Q: The target is the HTH-type transcriptional regulator MurR from Lysinibacillus: MNLLDRMRDQFHSFTEKEQVIASYIIQRTSIQNENITVLAKELNTSPATITRFCKKVGCKSFIEMKMELERGAAIHKSLNNQRT

The starting antibody Fv, with heavy (HC) and light (LC) chains each numbered sequentially, is: VH: EVQLQQSGPELVQPGASVKISCKTSGYDFTKYTIHWVKQSHGKSLEWIGGIDAGSGKASYKQSFKDKATLTVDKSSSTAYMELNSLTSEDSAVYYCATSSSSYWGQGTLVTVSA VL: DILLTQSPAILSVSPGERVSFSCRASQSVYFFLHWFQQRINGSPRLLIEYATLSASGIPSRFSGSGSGTDFTLTINSVESEDIADYYCQQLLNKPYTFGSGTKLEIK

Backbone model:
């Protein structure tokens, strides 16, 4: 099960802060150029909160989450590339 | 290029079973869920269930729990849906789709003759 | 189960007109709503994911809006190839229900 599916499956059980983090990630095309401090500031939260969220959705770290999102984005684009 | 190729149409008698295949290519099959959807003639789409191709764990809409069985074969990157004890109510087109619903198979027509 | 109500059942418009499709959920699905196009004899085609994000390769005339319980798909200027049925689907809670669809006709 990929990362976005894991976030979706757990969304109802997330706290309000976790839902803000998940919504931001799901509704953007990439967070590859954001570091954890910039993301925490954007979301009015802390890097520790973002790290706990990453672990809650099955990633070891924010770096791992970004890597899995990028793999998912490439596969998602491939899955979305259909002949018109 | 991602493709989902389904098995061909089925014409069967009431009480029989069918097994529809959904062969995937162009992505890592084991990292995603395959969803199955029913579309009866002139009606909307109905989610049957989904199967995590990595774990083999399936989930079902309650009304399909005794009707459909979802399986995967990782070695062939193929998902399967078996429909049992067929009745005319089961006549429909059946689709497989990727977890994001971005790619769909071409559909498999199942016709249960009276 | 979360019920998705699509209205109207049929839209009949002229080429170049702006058209909007409505999907209303019986409870909040936040932004977990997708829109699909299905042409005659075709498979569903993802148009909009997560309420507002255009799927890859979708013409810019298609856009999605809304959140919570009320969602809209808009075609800014309808073209003849847009003749199809249009469906919404929620992906928040299993079973992942679909709306009953809206048929788009061109006068």
């Amino acid at each position: 099960m990929n990362l976005l599916d894991r976030m979706r499956d757990q969304f109802h059980s997330f706290t309000e802060k976790e839902q803000v983090i998940a919504s931001y990630i799901i509704q953007r095309t990439s967070i590859q150029n954001e570091n954890i401090t910039v993301l925490a500031k954007e979301l009015n939260t802390s890097p520790a909160t973002i790290t706990r969220f990453c672990k809650k959705v099955g990633c070891k770290s924010f770096i791992e989450m970004k890597m899995e999102l990028e793999r998912g984005a490439a596969i998602h684009k491939s899955l979305n590339n259909q002949r018109t | 290029e991602v493709q989902l190729q389904q098995s061909g149409p089925e014409l069967v008698q009431p009480g029989a079973s069918v097994k529809i295949s959904c062969k995937t290519s162009g992505y890592d099959f084991t990292k995603y869920t395959i969803h199955w959807v029913k579309q009866s003639h002139g009606k909307s789409l109905e989610w049957i269930g989904g199967i995590d191709a990595g774990s083999g764990k399936a989930s079902y809409k309650q009304s399909f729990k005794d009707k459909a069985t979802l399986t995967v074969d990782k070695s062939s990157s193929t998902a399967y849906m078996e429909l049992n004890s067929l009745t005319s109510e089961d006549s429909a087109v059946y689709y497989c789709a990727t977890s994001s619903s971005s790619y769909w198979g071409q559909g498999t027509l199942v016709t249960v003759s009276a | 189960d979360i019920l998705l109500t699509q209205s109207p059942a049929i839209l009949s418009v002229s080429p170049g007109e702006r058209v909007s499709f409505s999907c209303r959920a019986s409870q909040s699905v936040y932004f977990f709503l997708h829109w699909f196009q299905q042409r005659i004899n075709g498979s569903p085609r993802l148009l909009i994911e997560y309420a507002t994000l255009s799927a890859s390769g979708i013409p810019s005339r298609f856009s999605g809006s809304g959140s919570g319980t009320d969602f809209t798909l808009t075609i800014n200027s309808v073209e003849s190839e847009d003749i199809a049925d249009y469906y919404c689907q929620q992906l928040l809670n299993k079973p992942y229900t679909f709306g009953s669809g809206t048929k788009l006709e061109i006068k």

A: All structures and binding effects described here are predicted rather than measured.

Q: The first candidate is HC S100N, in CDR-H3, where serine grazes the target's His76. What happens?

A: Predicted affinity is essentially unchanged. Asparagine also only brushes His76, so the starting design remains the template.

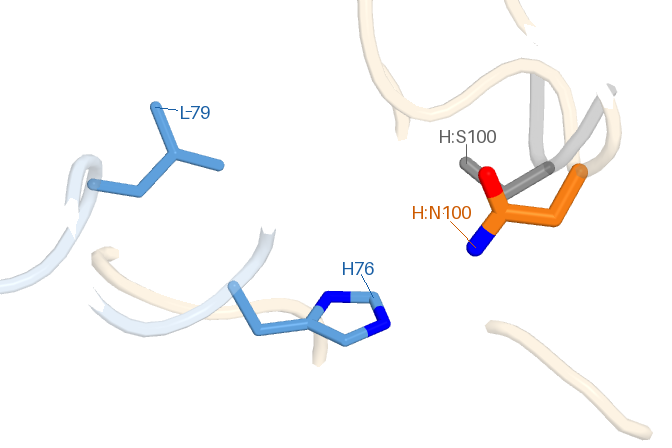
HC S100N near target His76 and Leu79, with the old side chain gray, the new one orange and target residues blue. Dashes in these pictures mark polar contacts in a single prediction; a bond that most other predictions lack is treated as absent in the text.

Q: What about LC E49T, at a framework glutamate with no steady target contact?

A: It is computed to be neutral and is not kept. Threonine meets the target's Ser78 and the pose shifts. CDR-H3 gains contacts while LC Leu91 stops packing on target Arg8, changes that may offset each other.

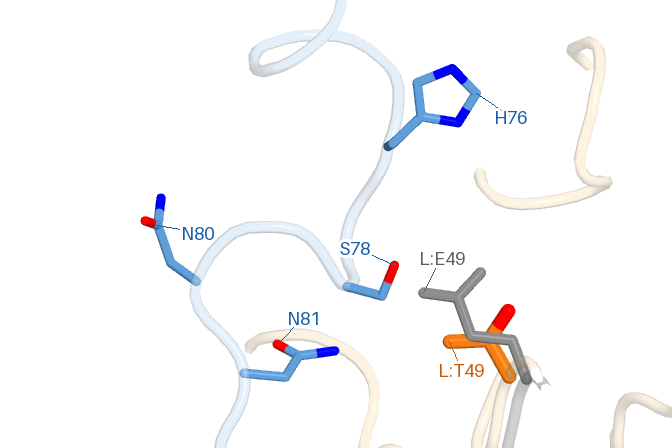
LC E49T with target His76, Ser78, Asn80 and Asn81.

Q: Next is HC Y27M/Y103I with LC S56N. HC Tyr27 skims target Ile75, HC Tyr103 rests on Leu79, and LC Ser56 on Asn80.

A: Predicted affinity stays about level, and the template stands. Methionine makes no steady contact, isoleucine still covers Leu79, and asparagine adds a hydrogen bond to the target's Lys77 backbone. The individual effects cannot be separated.

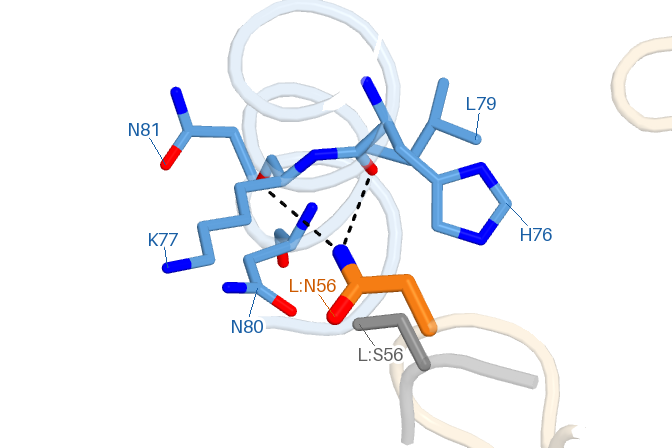
LC S56N with target His76, Lys77, Leu79, Asn80 and Asn81.

Q: In CDR-H1, HC Lys31 forms a backbone-to-backbone hydrogen bond with target Asn2. How does K31Y fare?

A: Predicted affinity is higher, and this becomes the template. Tyrosine keeps that bond, lies against the target's Met1, Asn2, Arg71 and Gly72, and hydrogen-bonds to Glu68 and the backbones of Leu3 and Glu68. HC Asp28 also gains a salt bridge with Arg71. A broad ring with a polar tip probably helps by bridging the target's N-terminus and the helix bearing Glu68.

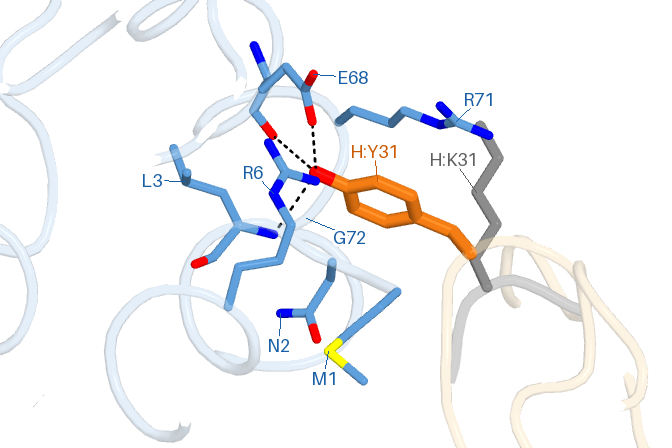
HC K31Y with target Met1, Asn2, Leu3, Glu68, Arg71 and Gly72.

Q: Does HC S100N behave differently on this template, where serine still only grazes target His76?

A: Again it is computed to be neutral and is left out. Asparagine stays at the margin of His76, apparently with little to engage.

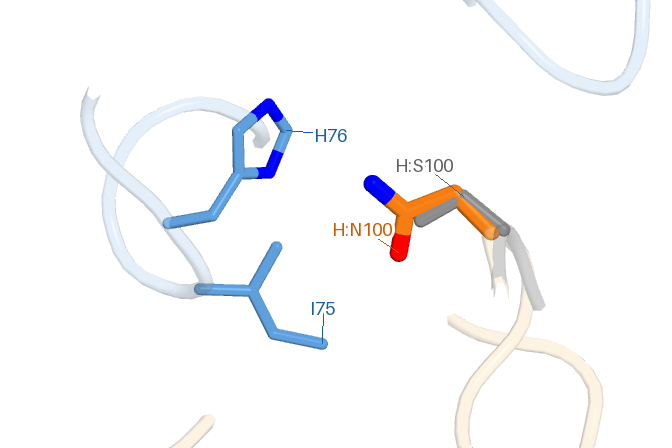
HC S100N beside target Ile75 and His76.

Q: And HC Y31V, replacing the tyrosine that spans the target's N-terminus, Glu68 and Arg71?

A: This is computed to be unfavorable, so tyrosine stays. Valine retains only the backbone bond to Asn2. Like the original lysine, it lacks the ring and hydroxyl, which suggests that hydrophobicity alone is not enough.

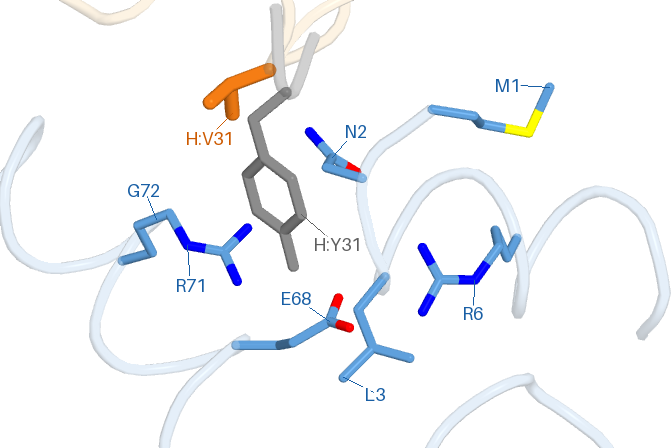
HC Y31V with target Met1, Asn2, Leu3, Glu68, Arg71 and Gly72.

Q: Consider LC F32Y/E49I/S56E. Phe32 touches the target's Arg8, Phe11 and Ile26. In the current template, Glu49 forms a salt bridge with target Arg83, and Ser56 hydrogen-bonds to Ser78.

A: Predicted affinity is lower, and the candidate is dropped. Tyrosine loses Ile26, isoleucine trades the salt bridge for packing on Leu79, and glutamate touches Ser78 without the hydrogen bond. Any of these losses could contribute.

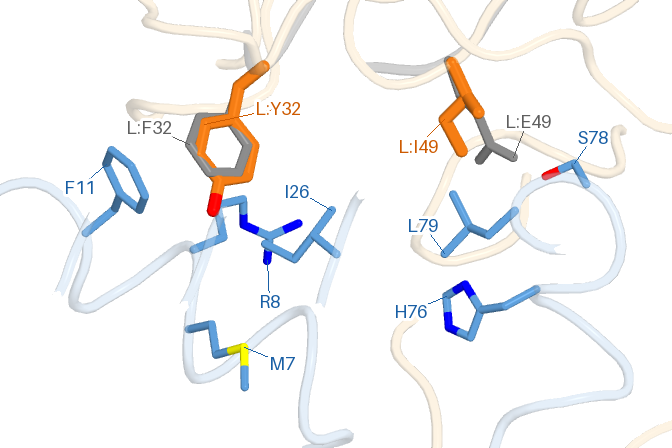
LC F32Y/E49I with target Arg8, Phe11, Ile26, Ser78 and Leu79.

Q: LC Leu91, in CDR-L3, hydrogen-bonds through its backbone to target Arg8. What does L91F do?

A: The replacement is computed to be favorable and joins the template. Phenylalanine keeps the bond and packs against Arg8, which also gains a hydrogen bond from LC Tyr96. An aromatic face plausibly suits arginine's long chain and flat, charged tip.

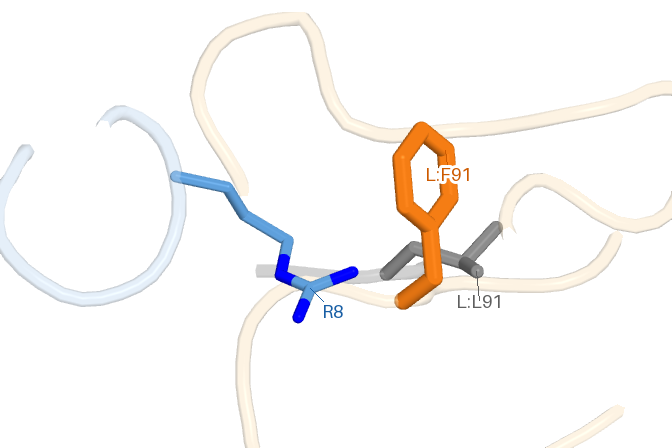
LC L91F beside target Arg8.

Q: HC Tyr32 contacts the target's Asn2, Gly72 and Ile75, and hydrogen-bonds to the Gly72 backbone. What about Y32L?

A: Predicted affinity is lower, so Tyr32 is retained. Leucine reaches only Ile75, and neighboring HC Tyr31 loses its backbone bond to Asn2. The tyrosine seems both to bind the helix and to position its own loop.

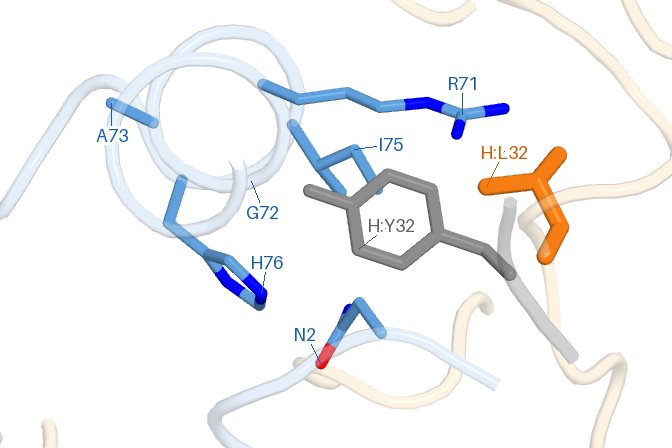
HC Y32L with target Asn2, Gly72 and Ile75.

Q: Now HC T33I with LC F31L/S56P. HC Thr33 has no steady contact, LC Phe31 lies on the target's Phe11, Ser23 and Ile26, and LC Ser56 now touches Lys77.

A: Together they give higher predicted affinity, and all three enter the template. Isoleucine packs on target Met1 and Asp5, leucine on Ser23, Ile26 and Gln27, and proline on His76. The pose shifts, bringing LC Tyr50 onto target Leu4, while LC Phe91 loses its backbone bond. Added nonpolar packing may explain the gain, but no single replacement can be credited.

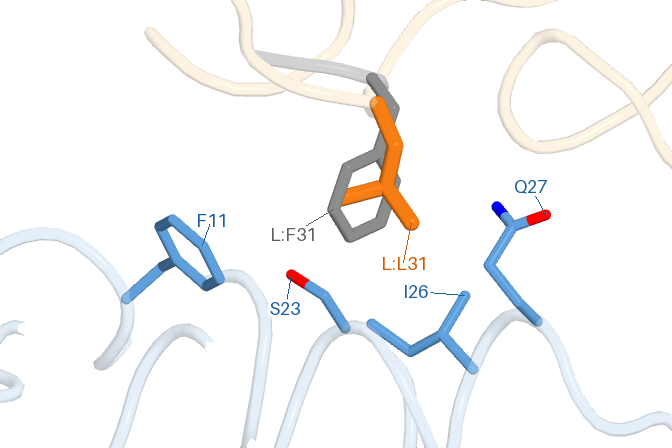
LC F31L with target Phe11, Ser23, Ile26 and Gln27.

Q: The next candidate combines HC S102L with LC Y50F/T52S. HC Ser102 brushes target His76. LC Tyr50 packs on Leu4 and Ile26, and both its backbone and LC Thr52 hydrogen-bond to Gln27.

A: The combination is computed to be unfavorable and is set aside. Leucine gains the target's Ile75, His76 and Leu79, and both Gln27 bonds survive, but phenylalanine loses Leu4. That loss is a possible cause, though the three replacements are not isolated.

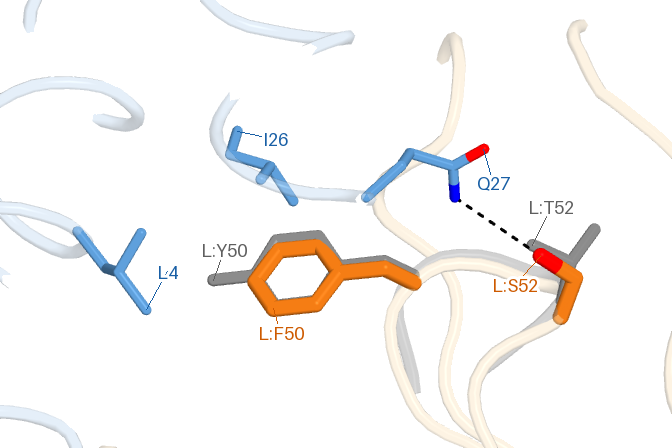
LC Y50F/T52S with target Leu4, Ile26 and Gln27.

Q: What about HC S102A alone, at that serine on the fringe of target His76?

A: There is no appreciable change in predicted affinity, and the template holds. Alanine only skims His76 and Leu79, so the serine hydroxyl appears dispensable.

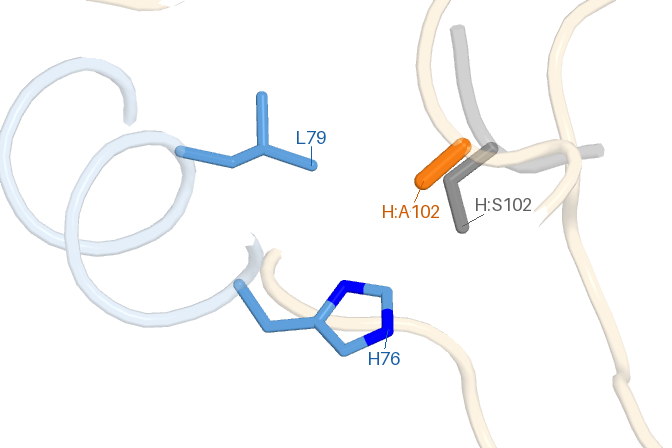
HC S102A near target His76 and Leu79.

Q: And LC Y50N, replacing the CDR-L2 ring that rests on target Leu4 and Ile26?

A: Predicted affinity is lower, so tyrosine stays. Asparagine keeps Ile26 and the backbone bond to Gln27 but misses Leu4, as phenylalanine did. Hydrogen bonds from HC Ser99 to target Asn2 and LC Tyr96 to Arg8 also disappear. Tyrosine's full length may be needed to reach Leu4.

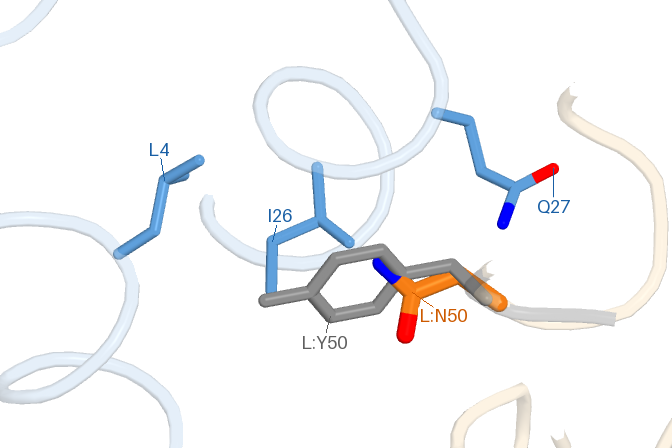
LC Y50N with target Leu4, Ile26 and Gln27.

Q: HC Tyr103 now covers the target's Ile75, His76 and Leu79, with a hydrogen bond to His76. How does Y103D turn out?

A: It is computed to be unfavorable and is not adopted. Aspartate barely reaches Leu79, and HC Tyr31 loses its bonds to target Glu68. A short, charged side chain probably suits this largely nonpolar patch poorly. Isoleucine, tolerated in an earlier combination, did keep the packing on Leu79.

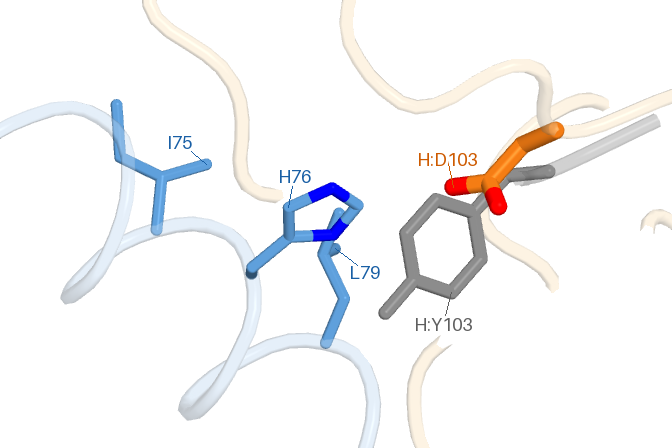
HC Y103D with target Ile75, His76 and Leu79.

Q: LC Leu92, in CDR-L3, sits against target Phe11 and His12. What follows from L92Q?

A: Predicted affinity is much lower, and leucine is kept. Glutamine loses Phe11 and only grazes Arg8 and His12. Elsewhere, LC Tyr50 and Thr52 lose their bonds to target Gln27. Nonpolar packing against the two rings likely helps seat the whole light chain.

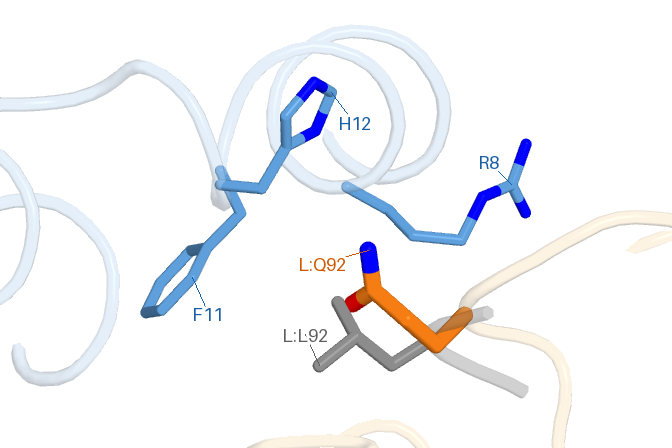
LC L92Q with target Arg8, Phe11 and His12.

Q: Which design is best overall?

A: The one carrying HC K31Y/T33I and LC F31L/S56P/L91F. Its predicted affinity is much higher than the starting design's, and its interface is modelled with confidence.

Its sequence is: VH: EVQLQQSGPELVQPGASVKISCKTSGYDFTYYIIHWVKQSHGKSLEWIGGIDAGSGKASYKQSFKDKATLTVDKSSSTAYMELNSLTSEDSAVYYCATSSSSYWGQGTLVTVSA VL: DILLTQSPAILSVSPGERVSFSCRASQSVYLFLHWFQQRINGSPRLLIEYATLSAPGIPSRFSGSGSGTDFTLTINSVESEDIADYYCQQFLNKPYTFGSGTKLEIK

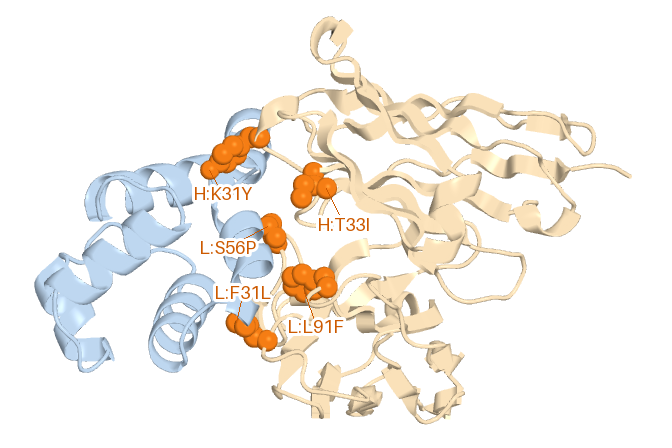
The final complex, with the target pale blue, the binder pale orange and side chains that differ from the start as orange spheres.

Q: What does this target want from a binder?

A: The predictions favor tyrosines at HC positions 31 and 32, joining the target's N-terminus to the helix around Glu68 and Gly72 through packing and hydrogen bonds. They also favor a large side chain such as HC Tyr103 over target Ile75, His76 and Leu79.

On the light chain, they favor aromatic Phe91 against target Arg8, nonpolar Leu92 against Phe11 and His12, and Tyr50 reaching Leu4 and Ile26. HC Ile33, LC Leu31 and LC Pro56 are supported only as a group, and small replacements at HC positions 100 and 102 make little predicted difference.

The changes to avoid, by these predictions, are shrinking those tyrosines to side chains that lose their contacts, putting aspartate at HC position 103 and, above all, replacing LC Leu92 with a polar residue such as glutamine.